Designing a minibinder for the NLI interacting factor-like phosphatase of Paracidovorax konjaci

Target sequence: MRPVLFLDLDDTLCLNAPYGGLHARQAVRVPGNAPPDFYERLFAPGAVAFMNTLLDEFQPGIVLTTSWLALLEREDFIEIFCRTGLQRVANALHAHWDAPSNRGTSRVEAIDAWLARYHEEGQPVLILDDVISGESLIGSFHEGCGRAVLCEVDQGLNEGHLNLARQALKRPYVNSQPWL

Starting binder: MRERRHGPAAAYAFMERLEAALERAGSYEEKERALRRLLREYLGDEADEIDDAVIEFFLRNRRGLFRFLLEH

The predicted pose of the binder on its target:
Amino acid sequence: MRPVLFLDLDDTLCLNAPYGGLHARQAVRVPGNAPPDFYERLFAPGAVAFMNTLLDEFQPGIVLTTSWLALLEREDFIEIFCRTGLQRVANALHAHWDAPSNRGTSRVEAIDAWLARYHEEGQPVLILDDVISGESLIGSFHEGCGRAVLCEVDQGLNEGHLNLARQALKRPYVNSQPWL
Amino acid sequence: MRERRHGPAAAYAFMERLEAALERAGSYEEKERALRRLLREYLGDEADEIDDAVIEFFLRNRRGLFRFLLEH
């Protein structure tokens, strides 16, 4: 069964050093104004390698949870991923590719809403986030079941996260919260 | 090139005031108003150019907001 992978961008792929979501919005809206090194420096190289390793191994469906969803459309994300070494992510976007935290809903609530609608029983689940944007995931059922990999501030995804991520993607996920 | 208006202390003070206001806010609309008011105090009239999509982004990404404040 194809796993699903919930993907944040800030502090997971993008360290805002120096570019982030507002720069991405401008780069897609006014391409001539993008810095010449924008796509080279948007995502951390270690996080790009991490994602490509997992996608080669598991071919998961990608669902974006990032705050950049307020700024960008699906086509914009595809362009960005294709130009940053993440063609595999662009190709793996789920049909139901976004789980936005609209109107102040928490990250865990956005993920739970997506799972309630689309999760198939036993489908493996991995959540990639950070301790700030993913604060609501700390202490959650998903974290307790080993489904959340939470980066520290300014860390980004790296080789140290691979074991937990692989374990989550190998194991069937049964959500024991039946109200979801 | 935009000349930097504020030092880091102003950005930290902004974030403290924002978090206090967000704790008191009962709705998204109250949160939006609080952030826009603080942005206008910090940026003056330039805050009026910040559209609703960017406000929503800032409310979801406090680190992104803080970085923005440090740059302005």

Nothing here is measured in a lab: the structures and the outcomes alike are computer predictions.

1. What does R63Y/R67T do to the starting binder? Both arginines sit in its helix 5, with no contacts to assign because the model cannot place the binder reliably. Prediction: no appreciable change, so the start remains the best design so far. Y63 rests against the target's D11, N16 and V153, and T67 grazes its P18 and H23, but these contacts bring no advantage.

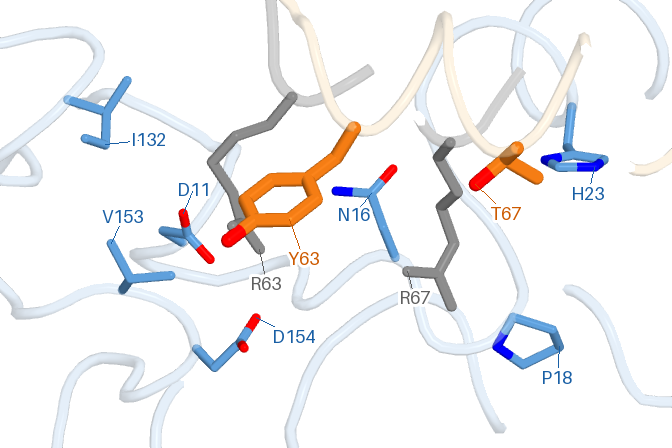
R63Y/R67T near target D11, N16, P18, H23 and V153, with old side chains gray, new ones orange and target residues blue. Throughout, dashed lines are the polar contacts of just the one model drawn; the discussion ignores those that don't recur across predictions.

2. How does G7P/F66L fare? G7 lies in a binder loop and F66 in helix 5, again without known contacts. Prediction: a large gain, and both edits are carried forward. Neither new residue touches the target consistently, so their contacts do not explain the result. Proline may stiffen the loop, or leucine may improve the binder's own packing.

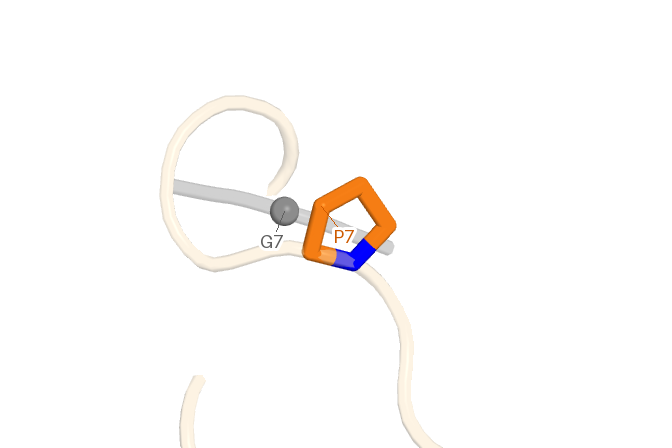
G7P, with no target residue close enough to be drawn.

3. What follows from A53W/R67I? In the best design so far, A53 of helix 4 grazes the target's R25, A70 and L71, while R67 lies against target N16 and hydrogen-bonds to its backbone. Prediction: the loss is large, and the mutant is dropped. The binder no longer has a reliable placement. Tryptophan may be too bulky here, and isoleucine's side chain cannot hydrogen-bond, but the two effects cannot be separated.

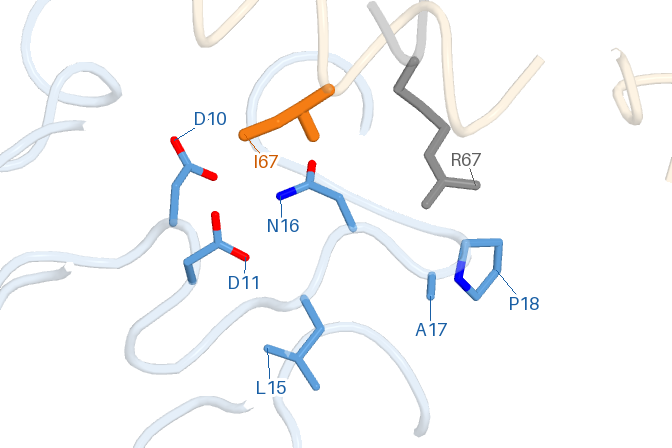
R67I with target L15, N16, A17 and P18.

4. And if the pair is Y28R/R67I? The binder's Y28, in helix 2, leans on target R103, and R67 has its hydrogen bond to the backbone of target N16. Prediction: a loss, so neither edit is kept. R28 still touches R103, but brings positive charge next to positive charge. I67 stays against N16 without the hydrogen bond. Either could be costly.

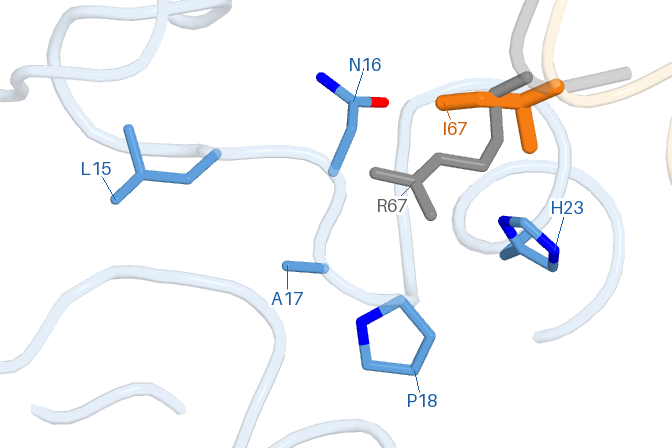
R67I with target N16, P18 and H23.

5. What does R63Y/R67M do? The binder's R63 now touches target D11 and forms salt bridges with D11 and D154, while R67 bonds to the backbone of target N16. Prediction: this mutant shows a loss and is set aside. Y63 rests on N16, which M67 only brushes. The salt bridges and the hydrogen bond are gone, suggesting that neutral side chains suit this polar, acidic patch less well.

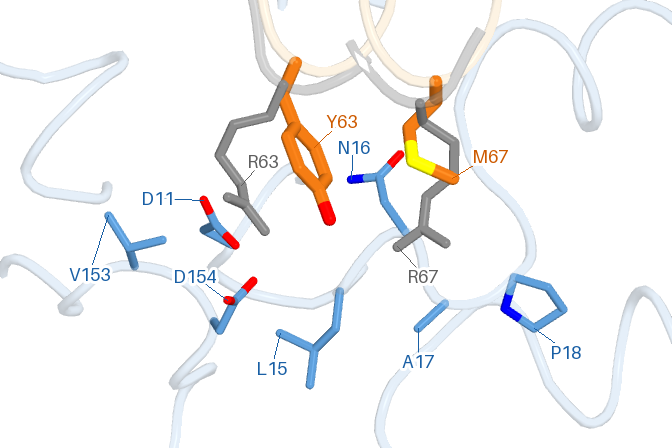
R63Y/R67M with target D11, N16 and D154.

6. What comes of R60Q/R63K? R60, in binder helix 4, contacts target S101 and hydrogen-bonds to the backbone of T105. R63 pairs with the target's D11 and D154. Prediction: a large gain makes this the best design so far. Q60 settles against target S67 and S101, and K63 retains both salt bridges. The binder's E56 gains a hydrogen bond to the backbone of target R103, though R67 stops resting on N16. A smaller, neutral residue at 60 may let helix 4 seat better, but neither edit is tested alone.

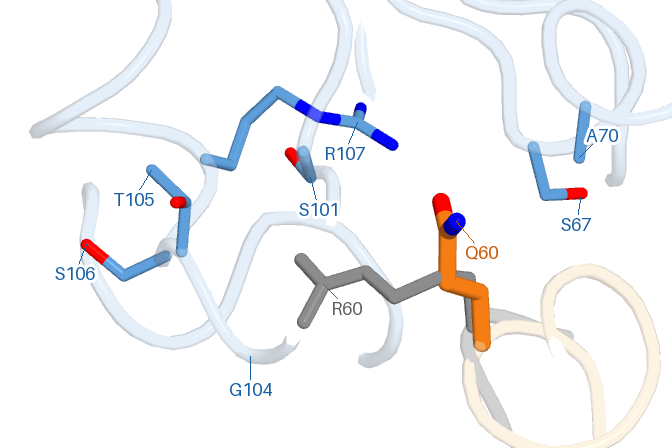
R60Q with target S67, S101 and T105.

7. How does Y28Q/F57W compare? Y28 touches target R103, and F57, in binder helix 4, nestles among the target's G21, S67, W68 and L71. Prediction: a large loss, and the edits are discarded. Q28 still meets R103. W57 touches G21, L22, S67 and L71 and hydrogen-bonds to S67, but loses W68. Three other binder contacts vanish: E56 with target A70, Q60 with S101, and N61's hydrogen bond to S67. The larger ring may push its neighbors out of place.

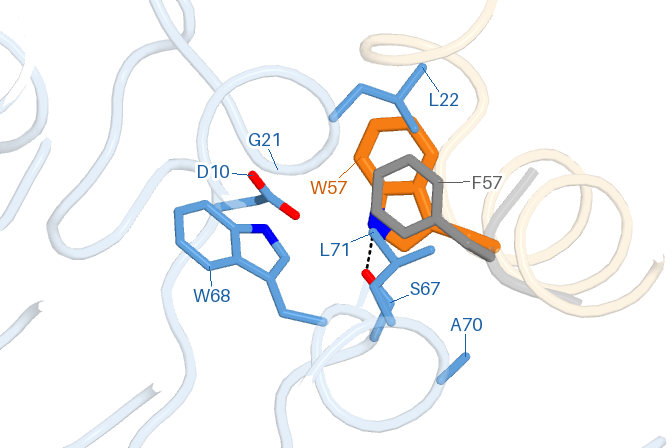
F57W with target G21, L22, S67, W68 and L71.

8. What happens with E56L/F57T? E56, in binder helix 4, touches target A70 and hydrogen-bonds to the backbone of R103, and F57 occupies the pocket by target W68 and L71. Prediction: the mutant suffers a large loss and is not kept. The model can no longer dock it with confidence. Threonine is probably too small to replace the ring, and leucine cannot make glutamate's hydrogen bond.

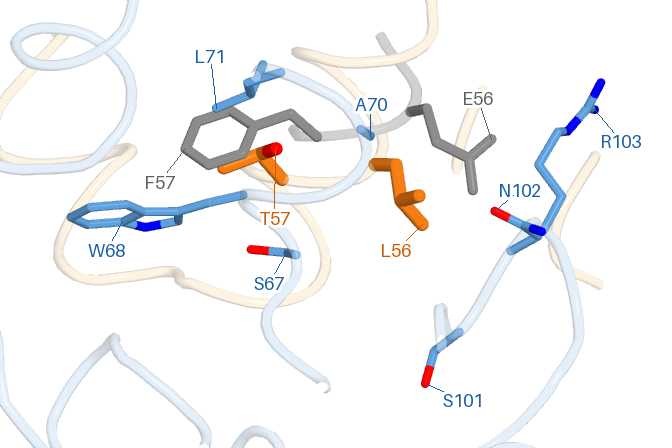
E56L/F57T with target S67, W68, A70, L71 and R103.

9. What is the effect of D51W/E71L? D51, in a binder loop, forms a salt bridge with target R25, and E71, in helix 5, hydrogen-bonds to target H23. Prediction: a large loss leaves the best design so far unchanged. W51 lies against R25, while L71 of the binder makes no lasting contact. The binder's V54 also leaves target L22, and Q60 leaves S101. Hydrophobic bulk seems a poor substitute for these two polar links.

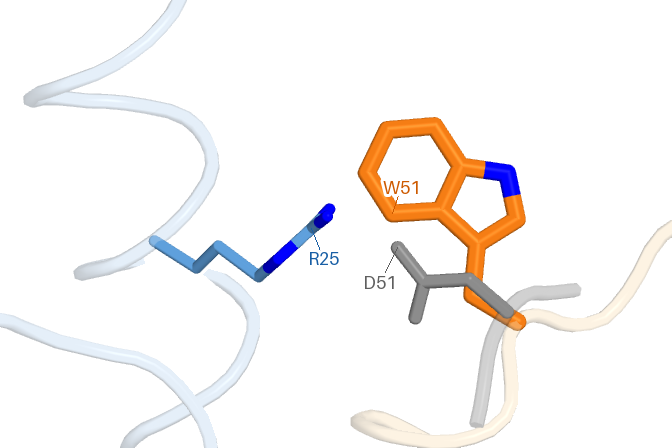
D51W with target R25.

10. Where does A53F/N61Y lead? A53 brushes the target's R25, A70 and L71, and N61, in the binder loop after helix 4, hydrogen-bonds to target D10 and S67. Prediction: to a loss, so both edits are dropped. F53 rests on R25. Y61 touches D10, D11 and N16 and hydrogen-bonds to N16, but both original bonds go, as does Q60's contact with target S101. The added ring contacts apparently do not make up for those bonds.

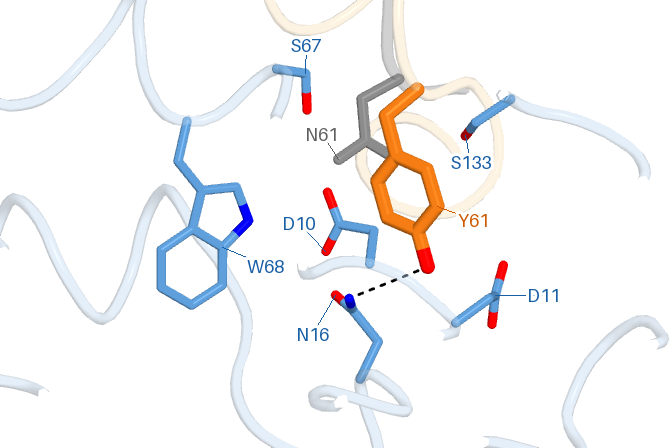
N61Y with target D10, D11, N16 and S67.

11. What does Q60K/K63N bring? Q60 lies against the target's S67 and S101, and K63 pairs with its D11 and D154. Prediction: a large loss, and the mutant goes no further. K60 touches S67 and hydrogen-bonds to the backbone of S101. N63 hydrogen-bonds to D11 and touches N16, but has no salt bridges. The binder's N61 gains packing on target D10, while E56 loses its bond to R103. Removing the charge at 63 is a likely cost. So is restoring one at 60, since that E56 bond is also absent with arginine there.

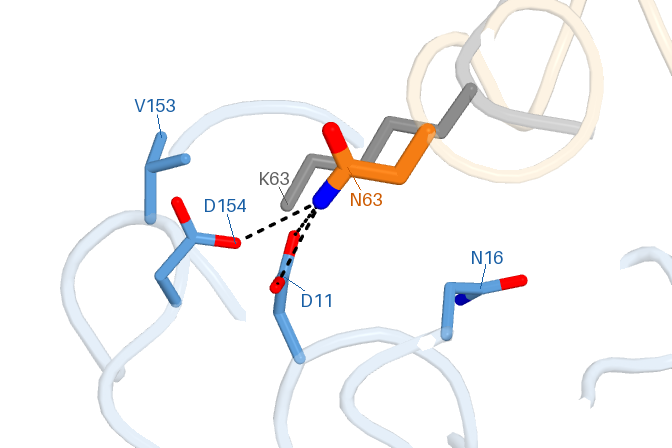
K63N with target D11, N16 and D154.

12. How does A53E/N61S turn out? A53 has only glancing contact with the target's R25, A70 and L71, and N61 bonds to its D10 and S67. Prediction: a gain, and this mutant becomes the best design so far. E53 forms salt bridges with target R25 and R29, and S61 keeps the hydrogen bond to D10. Matching two arginines with a negative charge is the likelier source, although serine may contribute.

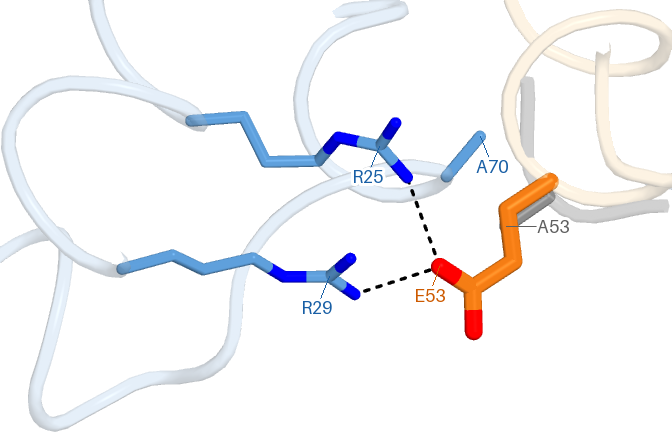
A53E with target R25, R29 and A70.

13. What about E53D/F57E? E53 bridges the target's R25 and R29, and F57 now contacts its G21, L22, S67, W68 and L71. Prediction: the result is a large loss, and neither edit stays. D53 makes no salt bridges, probably because it is too short. E57 hydrogen-bonds to S67 and touches L71, but puts negative charge near target D10, in a largely hydrophobic pocket. The binder's Q60 also loses target S101.

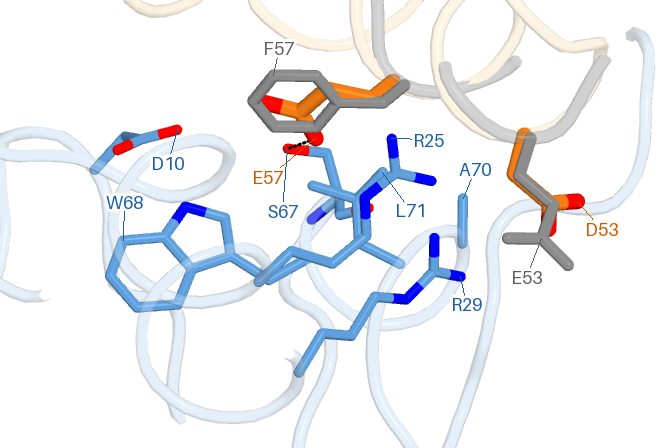
E53D/F57E with target D10, R25, R29, S67, W68 and L71.

14. How does the binder respond to Y28E/F58V? Y28 rests on target R103, and F58, in helix 4, on target L22. Prediction: with a large loss, so the mutant is dropped. E28 touches the target's R103 and G104 but forms no salt bridge despite its charge. V58 has no steady hold on the target, and Q60 loses S101. Valine probably cannot reach L22, and the ring at 28 may be missed too.

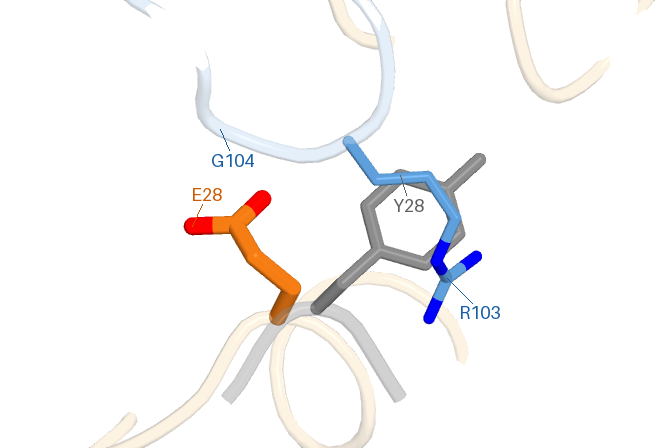
Y28E with target R103 and G104.

15. What does F57W/R62Q change? F57 sits in the pocket by target W68, while R62, in binder helix 5, only skims target I132. Prediction: a large loss, and the best design so far stands. W57 again bonds to target S67 and misses W68, and Q62 makes no lasting contact. The binder also loses its links from Q60 to S101, S61 to D10 and R67 to H23. With both F57W mutants faring poorly, the oversized ring is the likely cause.

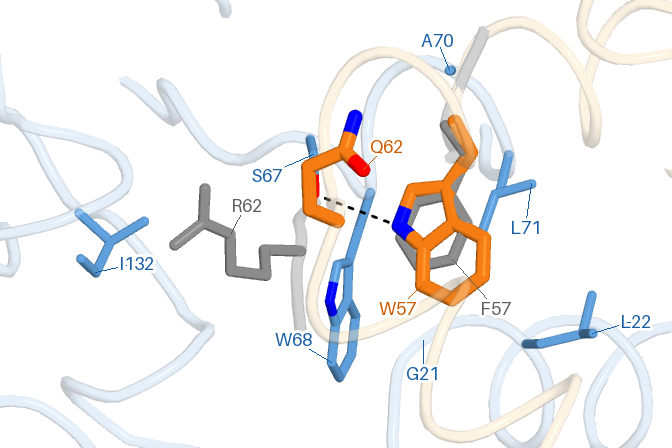
F57W/R62Q with target L22, S67, W68, L71 and I132.

16. What results from E56D/R62A? E56 touches target A70 and bonds to the backbone of R103, and R62 skims target I132. Prediction: essentially no change, and the edits are not adopted. D56 only grazes A70, A62 has no steady contact, and Q60 loses target S101. The binder's E32, however, gains a salt bridge with target R103, which may compensate. R62 appears dispensable, supporting tryptophan as the problem in the previous mutant.

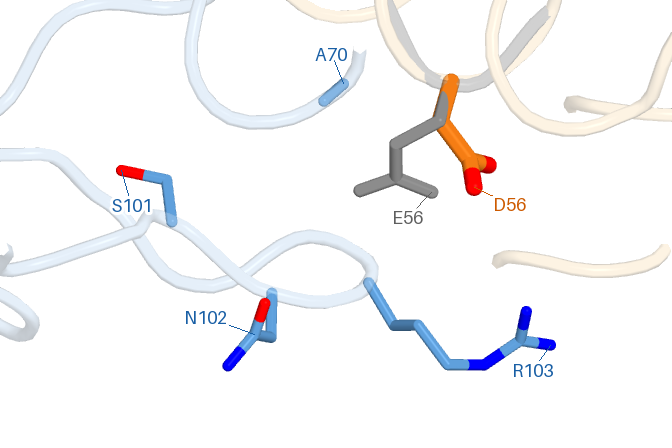
E56D with target A70, S101 and R103.

17. What is the outcome of E56D/S61L? E56 contacts the target's A70 and R103, and S61 hydrogen-bonds to its D10. Prediction: a loss, so neither edit is carried forward. D56 keeps the bond to the R103 backbone, while L61 touches D10 without a hydrogen bond. Since E56D is tolerated in the previous mutant, placing a greasy side chain against an aspartate is the likelier cost.

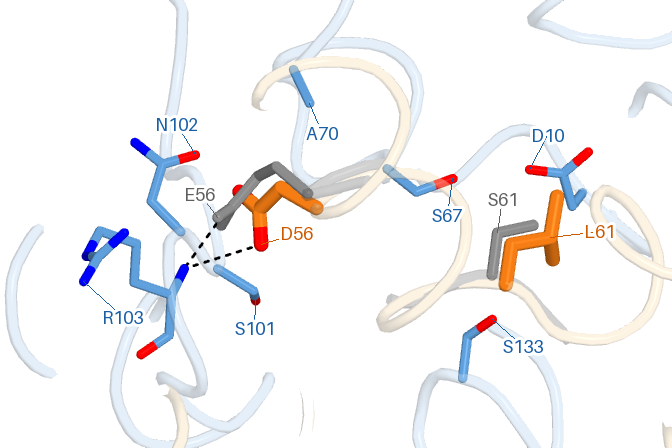
E56D/S61L with target D10, A70 and R103.

The best design overall is mutant 12, carrying G7P/A53E/R60Q/N61S/R63K/F66L. It shows a large predicted gain over the start, and its interface is modelled with confidence.

Final binder: MRERRHPPAAAYAFMERLEAALERAGSYEEKERALRRLLREYLGDEADEIDDEVIEFFLQSRKGLLRFLLEH

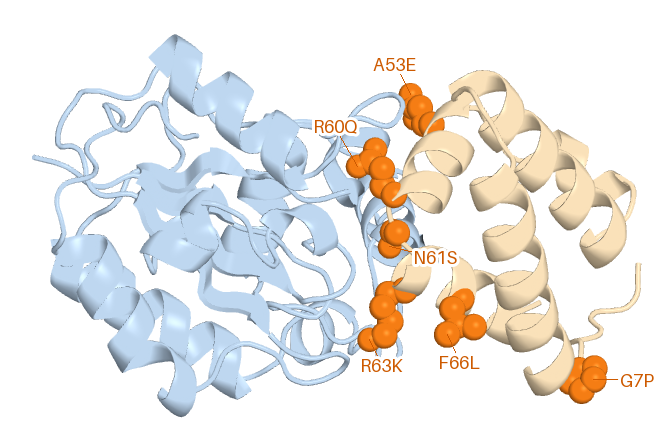
The final complex, with the target pale blue, the binder pale orange and the side chains that differ from the start as orange spheres.

The predictions favor a hydrophobic center on binder helix 4. F57 fits among the target's G21, L22, S67, W68 and L71, while binder V54, F58 and, from helix 5, F68 cover target L22. Every mutant with tryptophan, threonine or glutamate at 57 shows a large predicted loss.

Around that center, they favor matched charges: binder D51 against target R25, the longer E53 against R25 and R29, and a positive residue at 63, here lysine, against D11 and D154. A small hydrogen-bond donor at 61 suits target D10, and neutral Q60 suits S67 and S101. The binder's Y28, E29 and E56 engage target R103, with some leeway at 56, while R67 lies on P18 and H23, and E71 bonds to H23. P7 and L66 are worth keeping together, though neither holds the target directly.

Because edits come in pairs, these preferences are inferences. The predictions argue against resizing the rings at 57 and 58, placing bulky aromatics at 53 or 61, neutralizing 63, and trading salt bridges or hydrogen bonds for hydrophobic contact.